Q: The target is an HPt domain-containing protein, and the binder is an 87-residue minibinder.

Target sequence: MSDGEAFDLPENASEYVDVETFEQILEMDDGDPEREFSRGLVIGFFEQAESTFDEMDGSIHKKDLAQLSSLGHFLKGSSATLGLFRVRDTCEKIQHLGALKDESGNLDIKEEEALRKITKLLPKMKQDYKAAEDWLKVFFEVEDEENDEPDDPKPLRAEPKAT

Starting binder sequence: SHLVDSPNETALFMRLLAEARQAVKELLEASDDFEEIGKQLLEKAEQLVEENKGKIPEEDHVEALRLLLRRFMLRIAEKEKEARENQ

Structure prediction before any mutation:
Amino acid sequence: MSDGEAFDLPENASEYVDVETFEQILEMDDGDPEREFSRGLVIGFFEQAESTFDEMDGSIHKKDLAQLSSLGHFLKGSSATLGLFRVRDTCEKIQHLGALKDESGNLDIKEEEALRKITKLLPKMKQDYKAAEDWLKVFFEVEDEENDEPDDPKPLRAEPKAT
Amino acid sequence: SHLVDSPNETALFMRLLAEARQAVKELLEASDDFEEIGKQLLEKAEQLVEENKGKIPEEDHVEALRLLLRRFMLRIAEKEKEARENQ
Repeated sequence: MSDGEAFDLPENASEYVDVETFEQILEMDDGDPEREFSRGLVIGFFEQAESTFDEMDGSIHKKDLAQLSSLGHFLKGSSATLGLFRVRDTCEKIQHLGALKDESGNLDIKEEEALRKITKLLPKMKQDYKAAEDWLKVFFEVEDEENDEPDDPKPLRAEPKAT
Repeated sequence: SHLVDSPNETALFMRLLAEARQAVKELLEASDDFEEIGKQLLEKAEQLVEENKGKIPEEDHVEALRLLLRRFMLRIAEKEKEARENQ
């Protein structure tokens, strides 16, 4: 490759991942056509993220801001490693808010305001996560294991129709 | 991969990759001496492994981690070296 390694990434990669960061992970496959390392890391991340989102929901219900800060810190590291910058950025905000700081980590805020802001951020983060997850599943060709026998099989692709 | 088999090892490995990337960033910001950077990166990789190998029960997983951290950090530094040479 002339300036670096080129990977055949799905369209609009930079909308979902920091491409330089993500490609560093892909390089660790070291030519493995199955990408066992990078695929395993991403699949493990999906499990961690979804479990962490559930724990955040529970911690909001319990008003446990210290736990929310810890969960944000944990998921920030994992998302940063894979280049999921939108999830990472929201995790950092949650980490600060759970520590009773504003989103930038600079000013003190009250518990009520911190909880309110975290409650608003979590659904937005889940949306950003889902978009990145879908993009990653296309790249790694990951099948949905939850639907062994779906009621309505998904079409392979909606074909455009000329009218 | 052996990293997919344990949630604890996956989380640990992702944390160590993040620490490794940060270490490379700090060394690259402080210096243009890529021979010295490479030497210090290998020392950092060994430090990370030694500090965390007790959390990894399989010895061949420890060896895989050592090799991957070395490769990860050196590759990032090499790409930055190439970028600076092409500026």

What is the site like?

A: It is mostly helical. The target offers hydrophobic side chains, including Ile25, Met28, Phe37, Leu41, Phe45 and Leu82, along with polar Gln24, Ser78 and Thr81 and acidic Glu27 and Asp30. All structures and binding effects here are computed, and none has been tested experimentally.

Q: The first step is L68G, in the binder's third helix. The starting design has no reliable placement on the target, so Leu68 has no contacts to assign. Does the edit hurt or help binding?

A: It is predicted to help greatly, and is carried forward. The binder now takes a defined position, with Gly68 just grazing target Met28. Removing the side chain may let the helix sit more comfortably against the target.

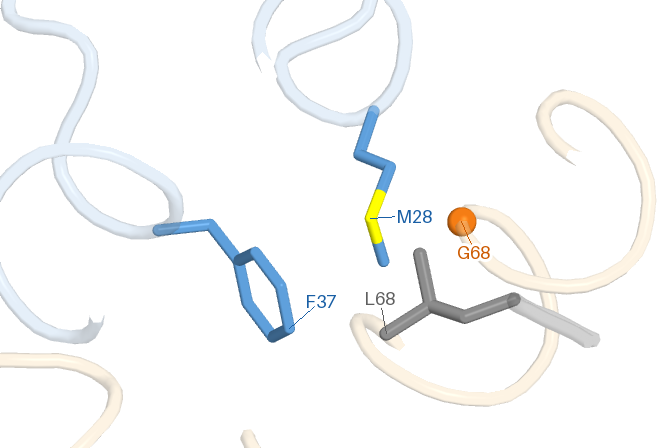
L68G beside target Met28 and Phe37, with the old side chain in gray, the new residue in orange and target residues in blue. The close-ups each come from a single predicted structure, whose polar contacts are dashed; the text follows the consensus of the predictions, so the two can differ.

Q: Binder Ala11, in the first helix, lightly touches target Gln48 and Phe74. What affinity change is expected for A11L?

A: A large predicted decrease, so alanine stays. The binder can no longer be placed reliably, which suggests that there is too little room here for leucine.

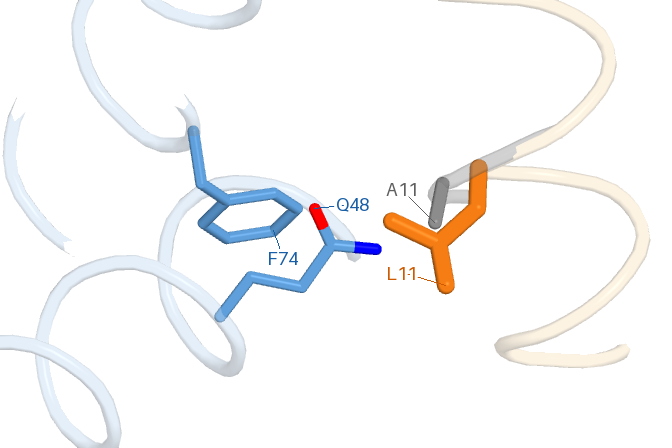
A11L with target Gln48 and Phe74.

Q: Binder Ser1, in the opening loop, grazes target Glu36, while Leu17 in the first helix rests against target Met28 and Thr81. Is S1N+L17F likely to harm binding?

A: Yes, it is likely very harmful, and the pair is dropped. No dependable binding arrangement remains. A rigid phenyl ring may crowd the space that leucine occupies, though its effect cannot be separated from that of S1N.

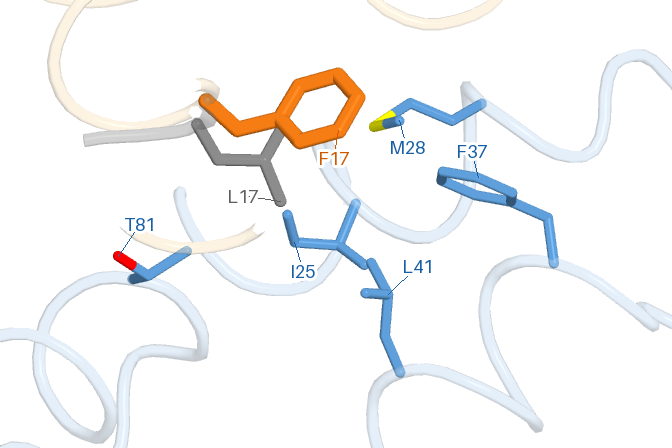
L17F among target Ile25, Met28, Phe37, Leu41 and Thr81.

Q: In the binder's third helix, Leu69 brushes target Met28 and Phe72 lies against target Gln24. How does L69V+F72I compare with the best design so far?

A: It probably underperforms, so neither edit is kept. Val69 has no persistent target contact, although Ile72 meets both target Gln24 and Met28, and binder Ala64 gains target Phe37. These contacts do not explain the decline. Both new residues branch at the beta carbon, which might make the helix less stable.

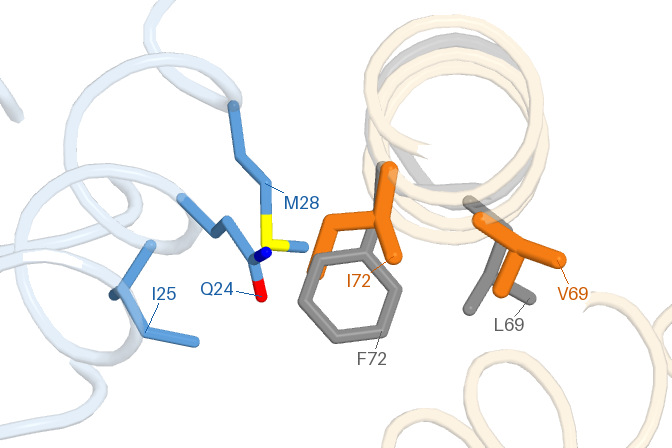
L69V+F72I with target Gln24, Ile25 and Met28.

Q: In the binder's first helix, Asn8 has no lasting target contact, while Arg21 hydrogen-bonds to target Gln24 and the backbone of target Thr81. With N8A+R21M, would the complex be more or less stable?

A: Much less stable, by prediction, and both edits are discarded. The binder's position becomes uncertain. Methionine cannot reproduce arginine's hydrogen bonds, which is a plausible cause, but N8A may contribute.

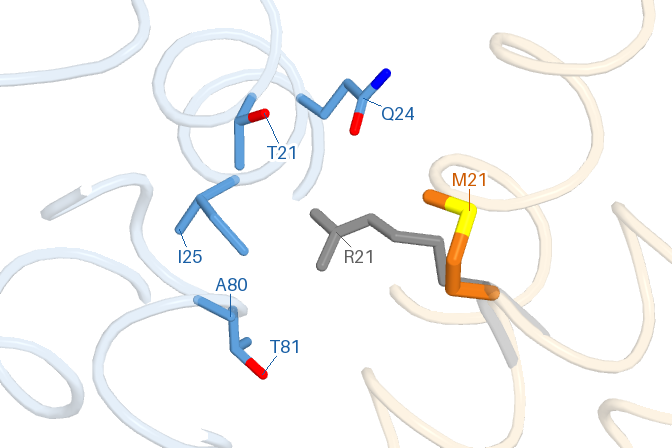
R21M, overlaid on the earlier design's pose, with target Thr21, Gln24, Ile25, Ala80 and Thr81.

Q: Binder Leu17 still rests on target Met28 and Thr81. Does L17I hurt or help?

A: It is predicted to help binding greatly, and joins L68G in the best design so far. Ile17 keeps both contacts and adds target Ile25, while binder Thr10 settles against target Gln48. Isoleucine is the same size as leucine but branches closer to the backbone, a shape that seems to fit this patch better.

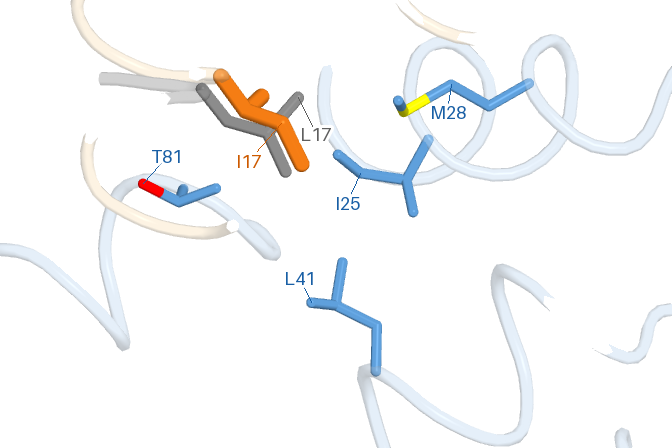
L17I with target Ile25, Met28, Leu41 and Thr81.

Q: In the binder's third helix, Gly68 grazes target Met28 and Ile76 leans on target Gln24. What is the expected affinity change for G68L+I76H?

A: A predicted decrease, so the pair is left out. Leu68 lies against target Met28 and Phe37, but His76 only skims target Gln24. Binder Arg75 moves its salt bridge from target Glu27 to Asp30 and trades its packing on Glu27 for a hydrogen bond to that residue's backbone. Binder Arg21 gains a hydrogen bond to the backbone of target Thr21. Leucine can therefore fit at 68, perhaps at the price of shifting its neighbors, though the looser contact at 76 could also account for the loss.

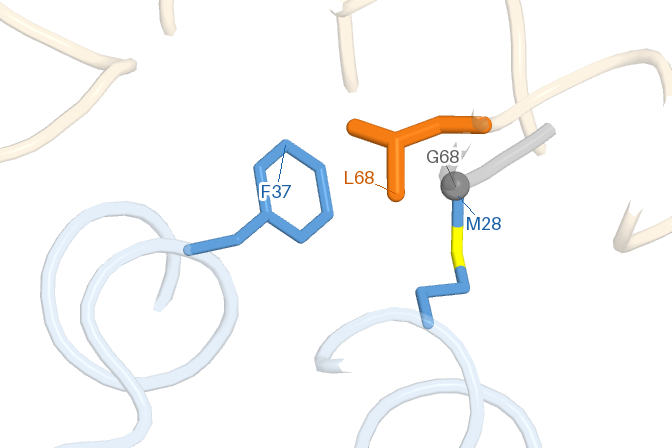
G68L with target Met28 and Phe37.

Q: Binder Met14, in the first helix, nestles among target Leu41, Phe45, Ser78, Thr81 and Leu82, while binder Leu69 brushes target Met28. Is M14S+L69Y likely to be harmful?

A: Yes, the predicted harm to binding is severe, and neither edit stays. The binder has no convincing placement. Small, polar serine probably leaves methionine's largely hydrophobic pocket empty, although the bulky tyrosine may also interfere.

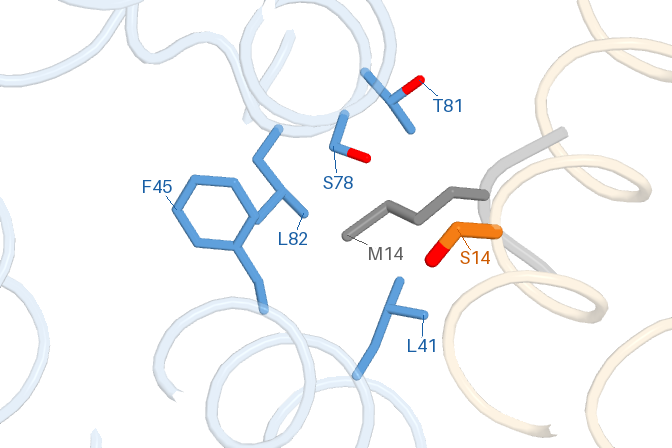
M14S, overlaid on the earlier design's pose, with target Leu41, Phe45, Ser78, Thr81 and Leu82.

Q: Asp5, in the binder's opening loop, makes no consistent contact with the target. How does D5L compare with the best design so far?

A: It probably outperforms it, and is carried forward. Leu5 rests against target Leu41, and binder Ile17 exchanges its contact with target Ile25 for one with Leu41. Replacing a charge with a hydrophobic side chain likely lets the loop cover more of this nonpolar surface.

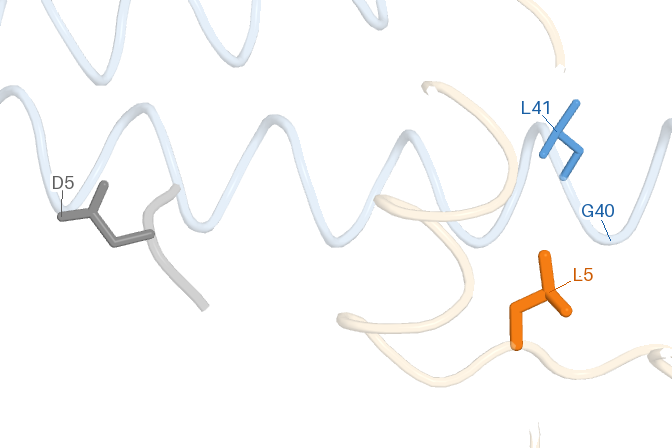
D5L with target Gly40 and Leu41, the earlier binder overlaid on the variant's pose.

Q: Binder Thr10, in the first helix, sits against target Gly44, and binder Met14 fills its pocket around target Phe45 and Leu82. Would T10R+M14R make the complex more or less stable?

A: The modeled complex is far less stable, so the pair is rejected. The binder docks differently, with Arg10 on target Met28 and Arg14 just reaching target Glu27, Met28 and Asp30. The cost of burying a charge in the pocket may drive the move, but either arginine could contribute.

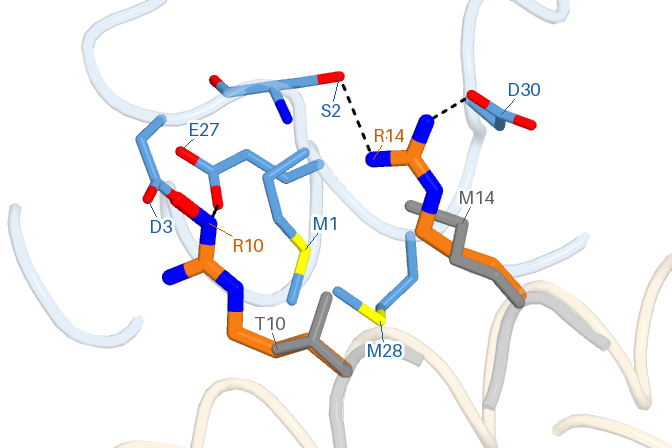
T10R+M14R with target residues including Glu27, Met28 and Asp30, the earlier binder overlaid on the variant's pose.

Q: Asp60, in the binder's third helix, has no regular partner on the target. Does D60R hurt or help binding?

A: Neither, according to the prediction, so aspartate stays. Arg60 also finds no partner, which may be why the charge reversal is tolerated. Binder His2 gains contacts with target Arg39, Gly40 and Ile43, without evident benefit.

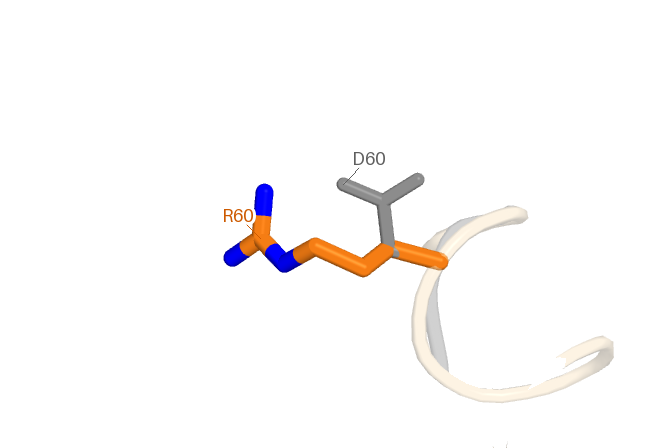
D60R, with no target residue near enough to be drawn.

Q: Binder Ile17 now contacts target Met28, Leu41 and Thr81. What affinity change is expected from I17L?

A: A computed decrease, so isoleucine is retained. Leu17 touches the same residues, and the contacts alone do not explain the difference. Together with the earlier L17I step, this suggests that the shape of the side chain matters here.

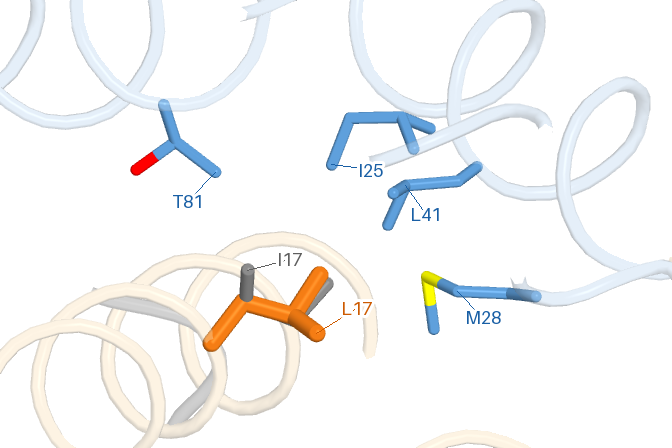
I17L with target Ile25, Met28, Leu41 and Thr81.

Q: Binder Arg21 hydrogen-bonds to target Gln24 and the backbone of target Thr81. Is R21F likely to harm binding?

A: Yes, it is likely harmful, and arginine stays. Phe21 loses those bonds and makes only glancing contact with target Gln24. As with the methionine variant, the result suggests that hydrophobic bulk cannot stand in for hydrogen-bond donors at this position.

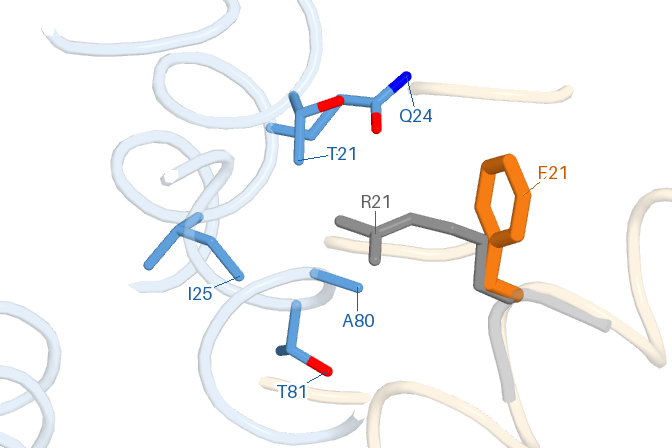
R21F with target Thr21, Gln24, Ile25, Ala80 and Thr81.

Q: In the binder's third helix, Ala64 touches target Phe37, and Phe72 lies across target Gln24 and Met28. How does A64R+F72M compare with the best design so far?

A: It probably does better, and both edits are kept. Each new residue retains its predecessor's partners. Elsewhere, binder Ile17 shifts from target Leu41 back to Ile25, binder Leu69 closes onto target Met28, and binder Arg21 adds a hydrogen bond to the backbone of target Thr21. Flexible methionine may let the helices settle, and arginine's long hydrocarbon stem may suit target Phe37, but neither edit can be credited alone.

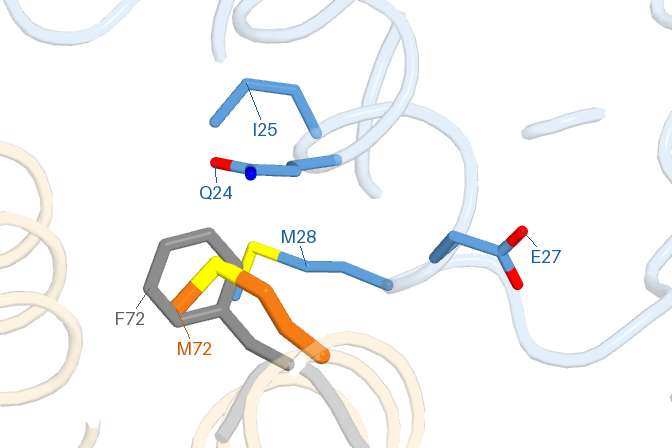
F72M with target Gln24, Ile25, Glu27 and Met28.

Q: Binder Met14 occupies its pocket and makes a backbone hydrogen bond to target Thr81. Binder Arg75, in the third helix, lies against target Glu27 and forms a salt bridge with it. Would M14K+R75Y leave the complex more or less stable?

A: It is predicted to be much less stable, and the edits are set aside. The binder adopts another orientation, with Lys14 forming salt bridges to target Glu27 and Asp30, and Tyr75 against target Glu36, Arg39, Gly40 and Ile43. These new interactions apparently cannot make up for losing both methionine's packing and the original salt bridge.

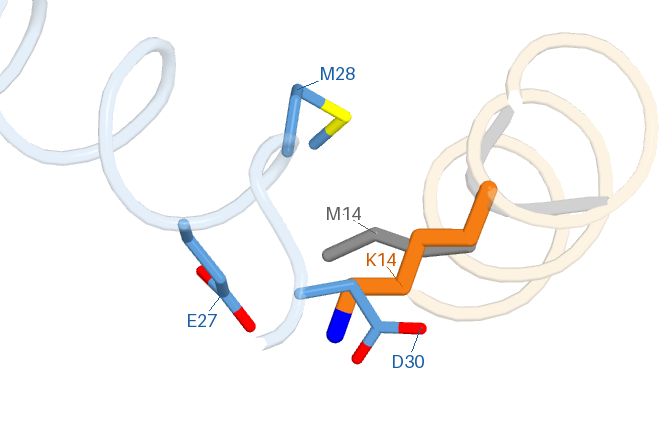
M14K with target Glu27, Met28 and Asp30, the earlier binder overlaid on the variant's pose.

Q: Binder Arg71, also in the third helix, rests against target Glu27 and Asp30 and forms salt bridges with both. Does R71M hurt or help?

A: Neither, as predicted binding is about the same, so arginine remains. Met71 keeps contact with target Asp30 but loses the salt bridges. They may add little net benefit, since charged groups must give up some contact with water to pair.

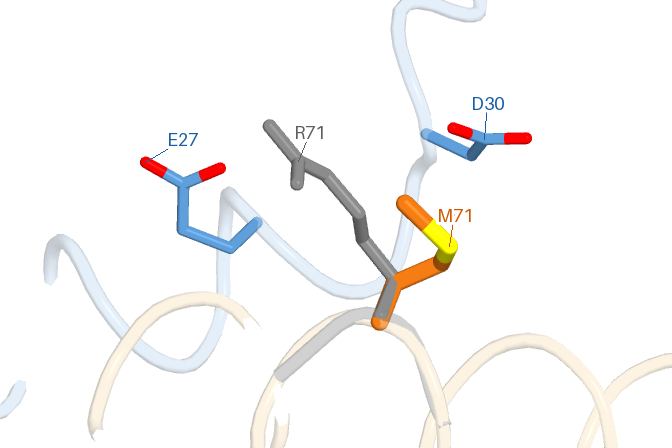
R71M with target Glu27 and Asp30.

Q: Which design is best overall?

A: The one carrying D5L+L17I+A64R+L68G+F72M. It is predicted to bind far better than the start, and its interface is modeled with confidence.

Its sequence is: SHLVLSPNETALFMRLIAEARQAVKELLEASDDFEEIGKQLLEKAEQLVEENKGKIPEEDHVERLRLGLRRMMLRIAEKEKEARENQ

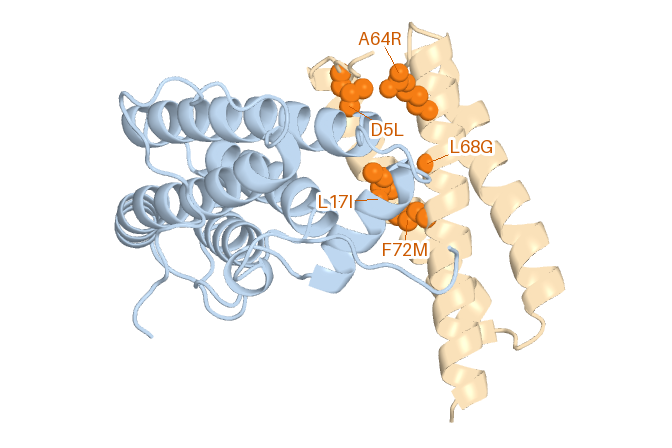
The whole final complex, with the target in pale blue, the binder in pale orange and side chains that differ from the start as orange spheres.

Q: What does this target want from a binder?

A: The predictions favor a closely fitted hydrophobic center with polar contacts beside it. On the binder's first helix, that means methionine at 14 for the pocket lined by target Leu41, Phe45 and Leu82, although every replacement there comes with a second edit. It also means isoleucine at 17 against target Ile25, Met28 and Thr81, arginine at 21 to donate hydrogen bonds, and a small residue at 11 beside target Phe74. In the loop, leucine at 5 extends the hydrophobic contact.

On the third helix, they favor glycine at 68, with Arg64 and Met72 as a pair against target Phe37, Gln24 and Met28. Binder Arg71 and Arg75 meet the target's acidic patch, though the charge at 71 appears dispensable. The predictions argue against extra bulk at 11, leucine at 17 and nonpolar residues at 21. With less certainty, because those edits come in pairs, they also disfavor an aromatic ring at 17 and a small polar or positively charged residue at 14.